Mutating a minibinder against a putative pre-16S rRNA nuclease

The target is a bacterial protein, or possibly one domain of it, annotated as a putative pre-16S rRNA nuclease. The site combines a loop near its N-terminus, the neighbouring strands and a charged helix near its C-terminus. All structures and outcomes here are computed, and none has been measured in the lab.

Target sequence: MPRVLAIDYGDRHLGLALSDLLEITAQPFGTYTLKASQEENRKFFSDLVKEKKIEEIILGLPIRMDGTEGSRAELTRKFARWLEEATGQKVILWDERLTTKEALKRLDSFKGSFREKKAREDEQAAVIILETYLEKKRYHADRSEENS

Starting binder, a helical minibinder of 93 residues: NLVGRALFEAVEMSDRYLERQGIAAPGRRIRRRIRRGLRRGGLSRAELARPMFSYMRAQRRAARAAGIELSEEEAEEILAEAYREAKRRLARQ

Backbone model:
């Protein structure tokens, strides 16, 4: 019954999404801005993992559209290792090549300020990552039942 | 579909648990909606979210009517425990 956390990793601003305990839905969980103090960042993630019973973390990996990795992907892999050490939980890297476009599409009717829209974009990217992961798991189960 | 059937049974089992705690069972309408979707060929993940959250809200409302404070987390845990058990039962069949 553990939760899954999905993270849209940027420079300092992270979009967060959590699954419910049934792993049916992906829910927006706000954003977190990385602090200069790594002690504060470590405390945030270790507390979150413990409090929300997270046992699996999905981290978006920014791959170029041609499938190659650049310096942002390298930074993301470095953050993944740090996160595994900070939380003790496995981090799965997830290809997010179309996630930003889908996030903007979902927010097309959003009427908030620019800052509010930007925060929603980061949050929605994390939701999309988590939705895609959960759908992959459900796809096989649903096909099995429909065919029987 | 397995997930939809498991959620249907989880609501039923959660209702029985709530009744043992003195809380009126709130799940009849939600079970009807899930059953209807199952008869139409199943429910997608998106289609299951609505009845799941509706049931959790109904749990909390019913608990409050009985003078029992039920947090959002507690309501989710009750349903999730029942869902896990429902999945185990269905896998045995």
């Amino acid at each position: 019954m553990p939760r899954v956390l999905a993270i849209d990793y940027g420079d300092r601003h992270l979009g967060l999404a959590l699954s419910d305990l049934l792993e049916i839905t992906a829910q927006p969980f706000g954003t977190y801005t990385l602090k200069a103090s790594q002690e504060e960042n470590r405390k945030f993630f270790s507390d979150l993992v413990k409090e929300k019973k997270i046992e699996e973390i999905i981290l978006g990996l920014p791959i170029r559209m041609d499938g190659t990795e650049g310096s942002r992907a390298e930074l993301t892999r470095k953050f993944a290792r740090w996160l595994e050490e900070a939380t003790g939980q496995k981090v799965i890297l997830w290809d997010e090549r179309l996630t930003t476009k889908e996030a903007l599409k979902r927010l097309d009717s959003f009427k908030g300020s620019f800052r509010e829209k930007k925060a929603r974009e980061d949050e929605q990217a994390a939701v999309i990552i988590l939705e895609t992961y959960l759908e992959k798991k459900r796809y096989h189960a649903d096909r099995s039942e429909e065919n029987s | 579909n397995l997930v939809g059937r498991a959620l249907f049974e989880a609501v039923e089992m959660s209702d029985r648990y709530l009744e043992r705690q003195g809380i009126a069972a709130p799940g009849r309408r939600i079970r009807r909606r899930i059953r209807r979707g199952l008869r139409r060929g199943g429910l997608s993940r998106a289609e299951l979210a609505r009845p799941m959250f509706s049931y959790m809200r109904a749990q909390r409302r019913a608990a409050r009517a009985a003078g029992i404070e039920l947090s959002e987390e507690e309501a989710e845990e009750i349903l999730a425990e029942a869902y896990r058990e429902a999945k185990r039962r269905l896998a045995r069949q």

At the start, binder Met52, Phe53, Leu79, Ala80 and Tyr83 gather around the target stretch from Asp20 to Gln27, which includes the hydrophobic Leu21, Leu22 and Ile24. Binder Arg45, Glu76 and Glu77 form salt bridges with target Glu135, Arg3 and Lys53, respectively. Every mutation is in the binder, and each mutant is built on and compared with the running best, initially this design.

The first mutant changes asparagine 1 to glycine, arginine 45 to tyrosine, phenylalanine 53 to methionine and glutamate 76 to proline. Asn1 grazes target Arg138, Arg45 pairs with Glu135, Phe53 rests on Thr25 and Gln27, and Glu76 pairs with Arg3. The predicted effect is strongly negative, with no reliable placement on the target. Losing salt bridges and putting proline in a helix are both plausible causes.

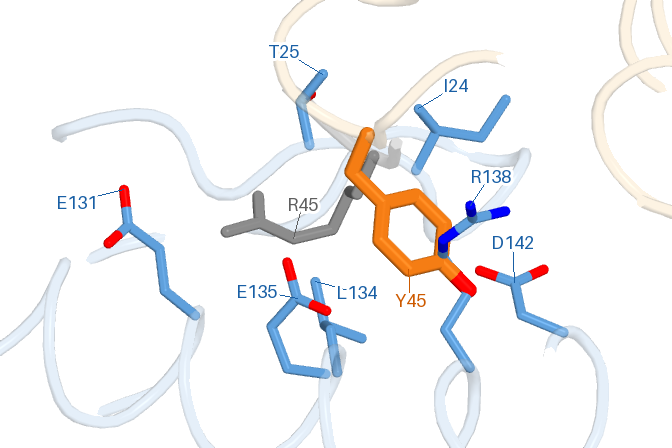
Arginine 45 to tyrosine, overlaid on the starting pose near target Glu131, Glu135 and Arg138, with the old side chain gray, the new one orange and target residues blue. Each close-up shows one of several predicted models, with close polar atoms joined by dashes; the description keeps to bonds found in a majority of the models.

Next come glutamate 76 to tryptophan and alanine 80 to tryptophan. Besides its salt bridge, Glu76 hydrogen bonds to the backbone of target Leu21, while Ala80 sits against Leu21 and Leu22. Predicted affinity falls sharply, and the binding mode becomes uncertain. The large rings may not fit against the loop, and tryptophan cannot replace the charge pairing.

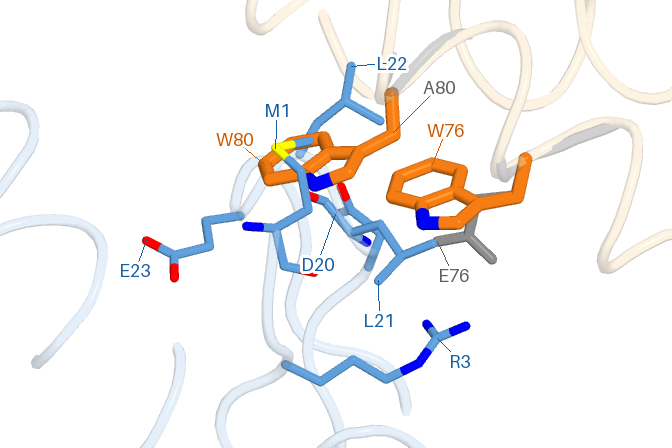
Glutamate 76 and alanine 80 to tryptophan, overlaid on the starting pose near target Arg3, Leu21 and Leu22.

Another mutant combines leucine 2 to methionine, arginine 5 to methionine, serine 44 to threonine and alanine 49 to leucine. Leu2 brushes target Glu145, Ala49 brushes Ile24 and Thr25, and the others have no lasting contact. This is expected to hurt badly, and no dependable complex emerges. Leu49 might crowd the target loop, though such light original contacts explain little.

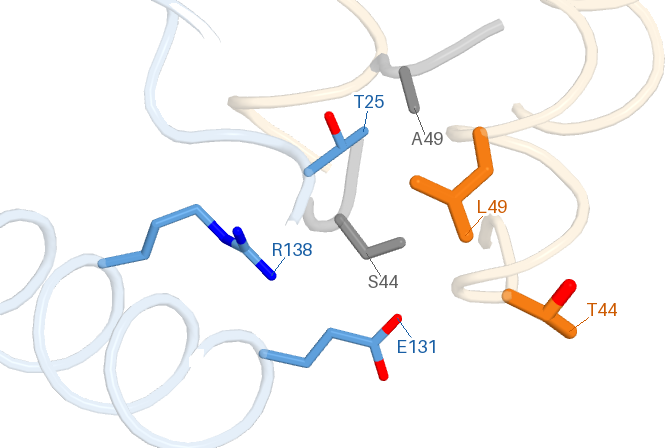
Alanine 49 to leucine and serine 44 to threonine, with target Thr25, Glu131 and Arg138.

Leucine 2 to aspartate and arginine 45 to aspartate alter the residues facing target Glu145 and Glu135, respectively. The mutant is predicted to bind far more weakly and has no trustworthy pose. Repulsion is a likely reason, particularly at 45, where an acid would face both Glu131 and Glu135.

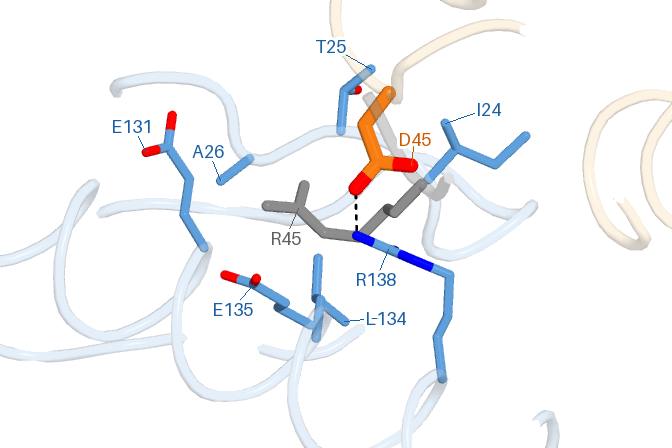
Arginine 45 to aspartate, with target Glu131, Glu135 and Arg138.

Glycine 41 to tyrosine changes a loop residue with no regular target contact. Predicted affinity is essentially unchanged. The tyrosine finds no partner either, although binder Arg45 now touches target Leu134. The starting design remains the running best.

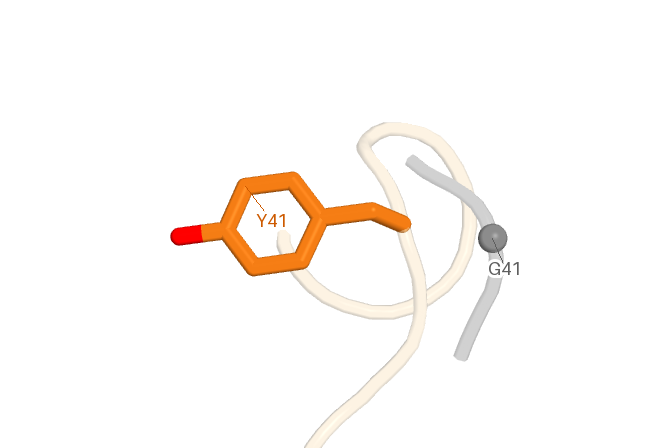
Glycine 41 to tyrosine, with no target residue near enough to draw.

Methionine 52 to tyrosine replaces a third-helix residue lying against target Asp20, Leu22 and Ile24. Predicted affinity rises greatly, making this the running best. Tyr52 lies against Asp20 and Thr25. Binder Leu7 now reaches target Ile24, and binder Arg45 hydrogen bonds to that residue's backbone and touches Leu134, while binder Ala80 loses target Leu22. A rigid ring with a polar tip probably suits this partly polar surface and helps seat the surrounding residues.

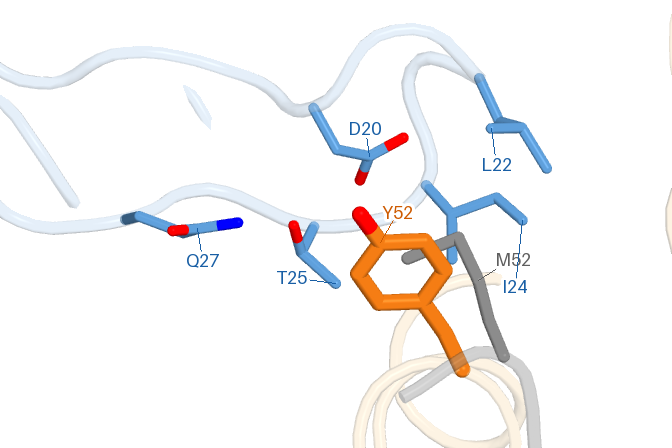
Methionine 52 to tyrosine, with target Asp20, Leu22, Ile24 and Thr25.

Tyrosine 52 to phenylalanine is then paired with tyrosine 83 to glutamate. Tyr52 contacts target Asp20 and Thr25, and Tyr83 now covers Met1 and Leu22. The predicted effect is large and negative. Phe52 keeps the same partners, but the binder shifts, and both Glu83 and binder Arg84 lose target Met1. A charge probably covers that hydrophobic patch poorly, although the missing hydroxyl at 52 could also matter.

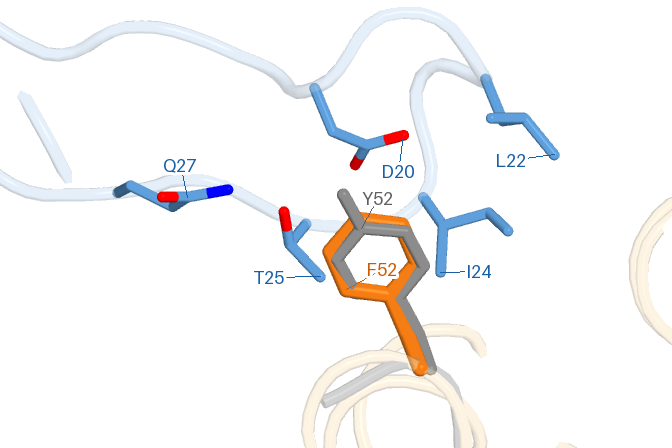
Tyrosine 52 to phenylalanine, with target Asp20, Leu22 and Thr25.

Arginine 5 to methionine and leucine 7 to alanine both lie in the first helix, where Arg5 has no stable partner and Leu7 leans on target Ile24. The pair is expected to hurt. Neither new residue holds a contact, though binder Ala80 regains target Leu22. Uncovering Ile24 is the likelier cost, but the mutations are not separated.

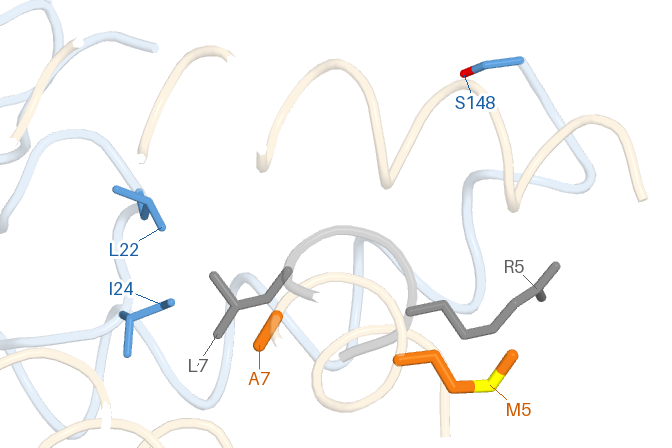
Leucine 7 to alanine and arginine 5 to methionine, with target Leu22 and Ile24.

Glutamine 21 to arginine and proline 51 to histidine involve residues that make no consistent target contact. This mutant is predicted to bind more tightly and becomes the running best. The new residues also stay clear of the target, while binder Arg45 trades target Ile24 and Leu134 for a salt bridge with Glu131. Removing a proline may steady the third helix, but the contacts give no direct explanation.

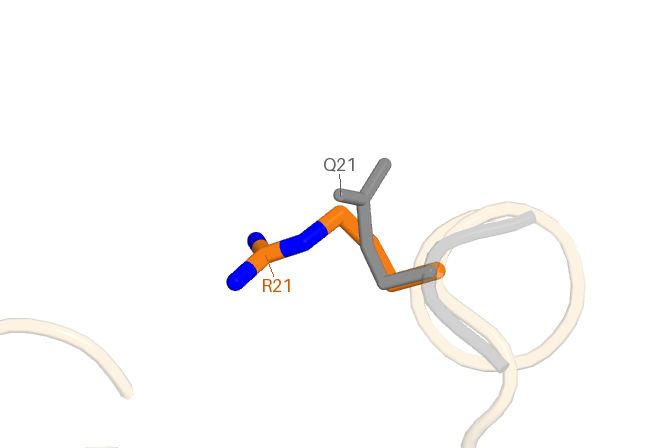
Glutamine 21 to arginine, with no target residue within drawing range.

The next mutant has leucine 48 to lysine, alanine 49 to leucine, phenylalanine 53 to alanine and glutamate 76 to methionine. Leu48 skims target Ile24 and Arg138, Ala49 skims Ile24 and Thr25, Phe53 covers Thr25 and Gln27, and Glu76 engages Arg3 and Leu21. Predicted affinity falls steeply, leaving no credible docked arrangement. Losing the ring and the salt bridge could explain it, as could crowding at 49 or a lysine near target Arg138.

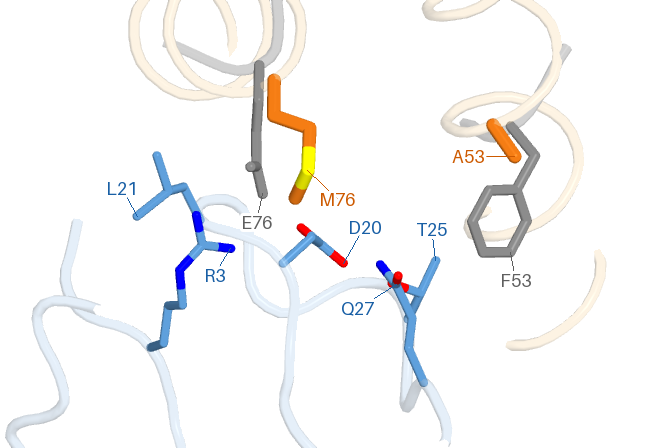
Glutamate 76 to methionine and phenylalanine 53 to alanine, overlaid on the earlier pose near target Arg3, Leu21, Thr25 and Gln27.

Asparagine 1 to aspartate, valine 3 to glutamine, alanine 46 to arginine and alanine 49 to glycine come together. Asn1 now grazes target Asp142, Val3 contacts Ile24 and Arg138, Ala46 has no partner, and Ala49 lightly meets Ile24 and Thr25. The set is expected to help and is carried forward. Asp1 forms a salt bridge with target Arg138, Gln3 hydrogen bonds to the backbone of Glu23, and the binder's Leu43 backbone bonds to Arg138. Gly49 keeps its light contacts. The added polar bonds seem to outweigh the like charges that Asp1 and Arg46 bring near target Asp142 and Arg106, though no single mutation can take the credit.

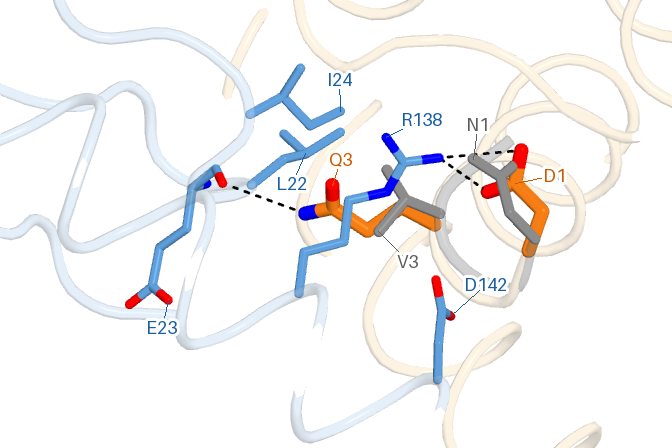
Valine 3 to glutamine and asparagine 1 to aspartate, with target Glu23, Ile24, Arg138 and Asp142.

Serine 44 to glutamine and leucine 48 to glutamate change residues that lightly touch target Arg138, with Leu48 also near Ile24. The predicted effect is negative. Glu48 gains a salt bridge with Arg138, but Gln44 makes no lasting contact and binder Gln3 loses its bond to target Glu23. Since binder Asp1 already pairs with Arg138, another acid may add too little to repay the disturbance.

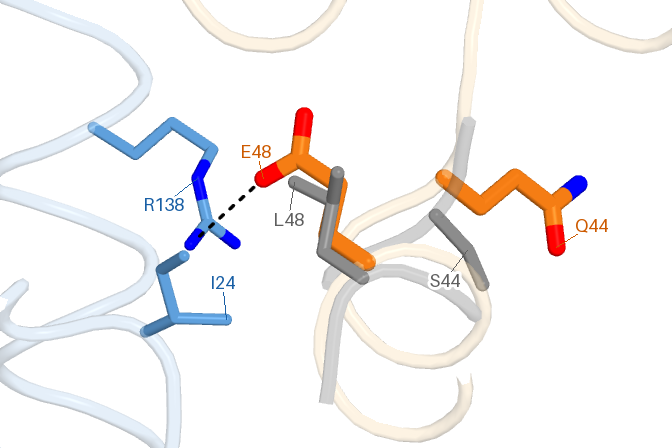
Leucine 48 to glutamate and serine 44 to glutamine, with target Ile24 and Arg138.

Tyrosine 52 to asparagine replaces the ring that by now spans target Asp20, Leu22 and Thr25. The mutant is predicted to bind much more weakly. Asn52 hydrogen bonds to Asp20 but gives up the ring's packing. Binder Leu7 and Phe53 lose target Ile24 and Thr25, respectively, while binder Arg45 and Tyr83 move onto Ile24 and Gln3 switches its bond from Glu23 to Arg138. A hydrogen bond apparently cannot substitute for bulk here.

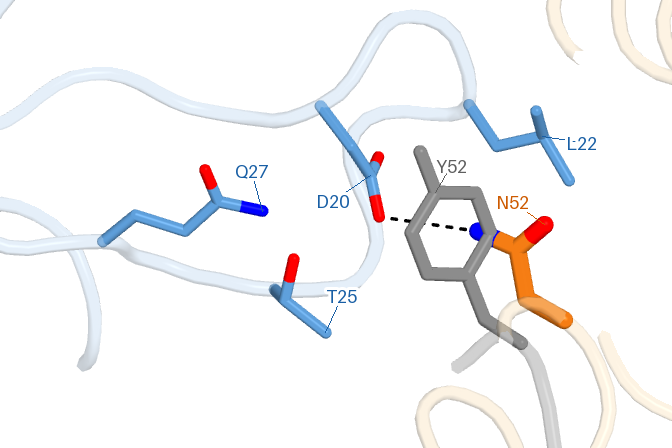
Tyrosine 52 to asparagine, with target Asp20, Leu22 and Thr25.

Lysine 87 to leucine alters a fourth-helix residue that only just reaches target Met1. The predicted effect is neutral, so the running best stands. Leucine makes the same glancing contact, probably too peripheral for its hydrophobicity to count.

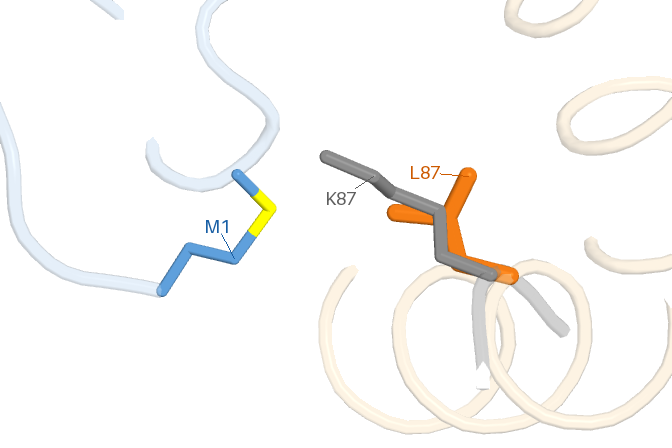
Lysine 87 to leucine, with target Met1.

A further mutant makes aspartate 1 to glutamine, leucine 2 to arginine, glutamine 3 to valine and phenylalanine 53 to arginine. Asp1 pairs with target Arg138, the Leu2 backbone bonds to Asp142, Gln3 bonds to Glu23, and Phe53 rests on Thr25 and Gln27. Predicted affinity falls. Arg2 gains a salt bridge with target Glu145, but those earlier polar bonds disappear, along with the one from binder Leu43 to Arg138. Arg53 keeps only Thr25. The new charge pair seemingly cannot cover these losses.

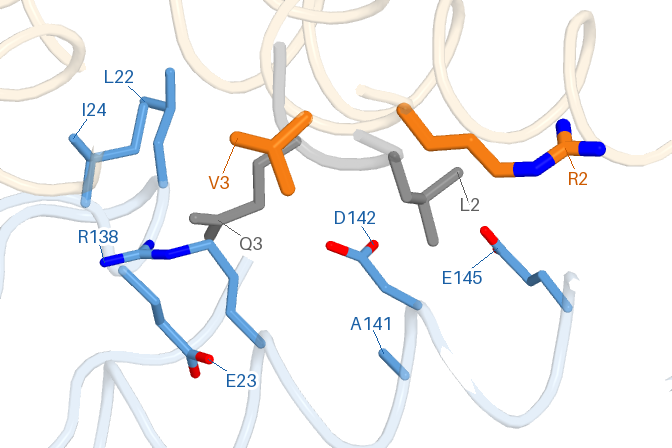
Glutamine 3 to valine and leucine 2 to arginine, with target Glu23, Arg138, Asp142 and Glu145.

The overall best carries Asp1, Gln3, Arg21, Arg46, Gly49, His51 and Tyr52. It is predicted to bind far more tightly than the start, with a confidently modelled interface.

Its sequence: DLQGRALFEAVEMSDRYLERRGIAAPGRRIRRRIRRGLRRGGLSRRELGRHYFSYMRAQRRAARAAGIELSEEEAEEILAEAYREAKRRLARQ

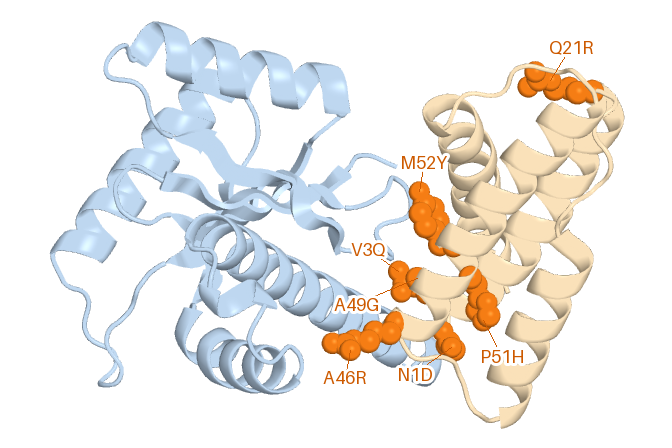
The final complex, with the target pale blue, the binder pale orange and side chains that differ from the start as orange spheres.

The predictions favor a binder that covers the target's Asp20 to Thr25 loop and complements the charges around it. The clearest preference is tyrosine at binder position 52, over either methionine or asparagine. Around it, they favor Leu7 on target Ile24, Phe53 on Thr25 and Gln27, Leu79 and Tyr83 on Leu22, and a small residue at 80 against Leu21.

Among polar contacts, the predictions favor binder Arg45 between target Glu131 and Glu135, Glu76 against Arg3 and the Leu21 backbone, and an N-terminus with Asp1 toward Arg138 and Gln3 toward the Glu23 backbone. Binder Arg5 and Glu77 add salt bridges with target Glu145 and Lys53. They disfavor bulk at 49 or 80, a charge at 83, and replacing Arg45, Phe53 or Glu76, although that evidence comes from combined mutations. They also give little reason to add hydrophobic residues at the fringe, or to gain a salt bridge at the expense of existing contacts.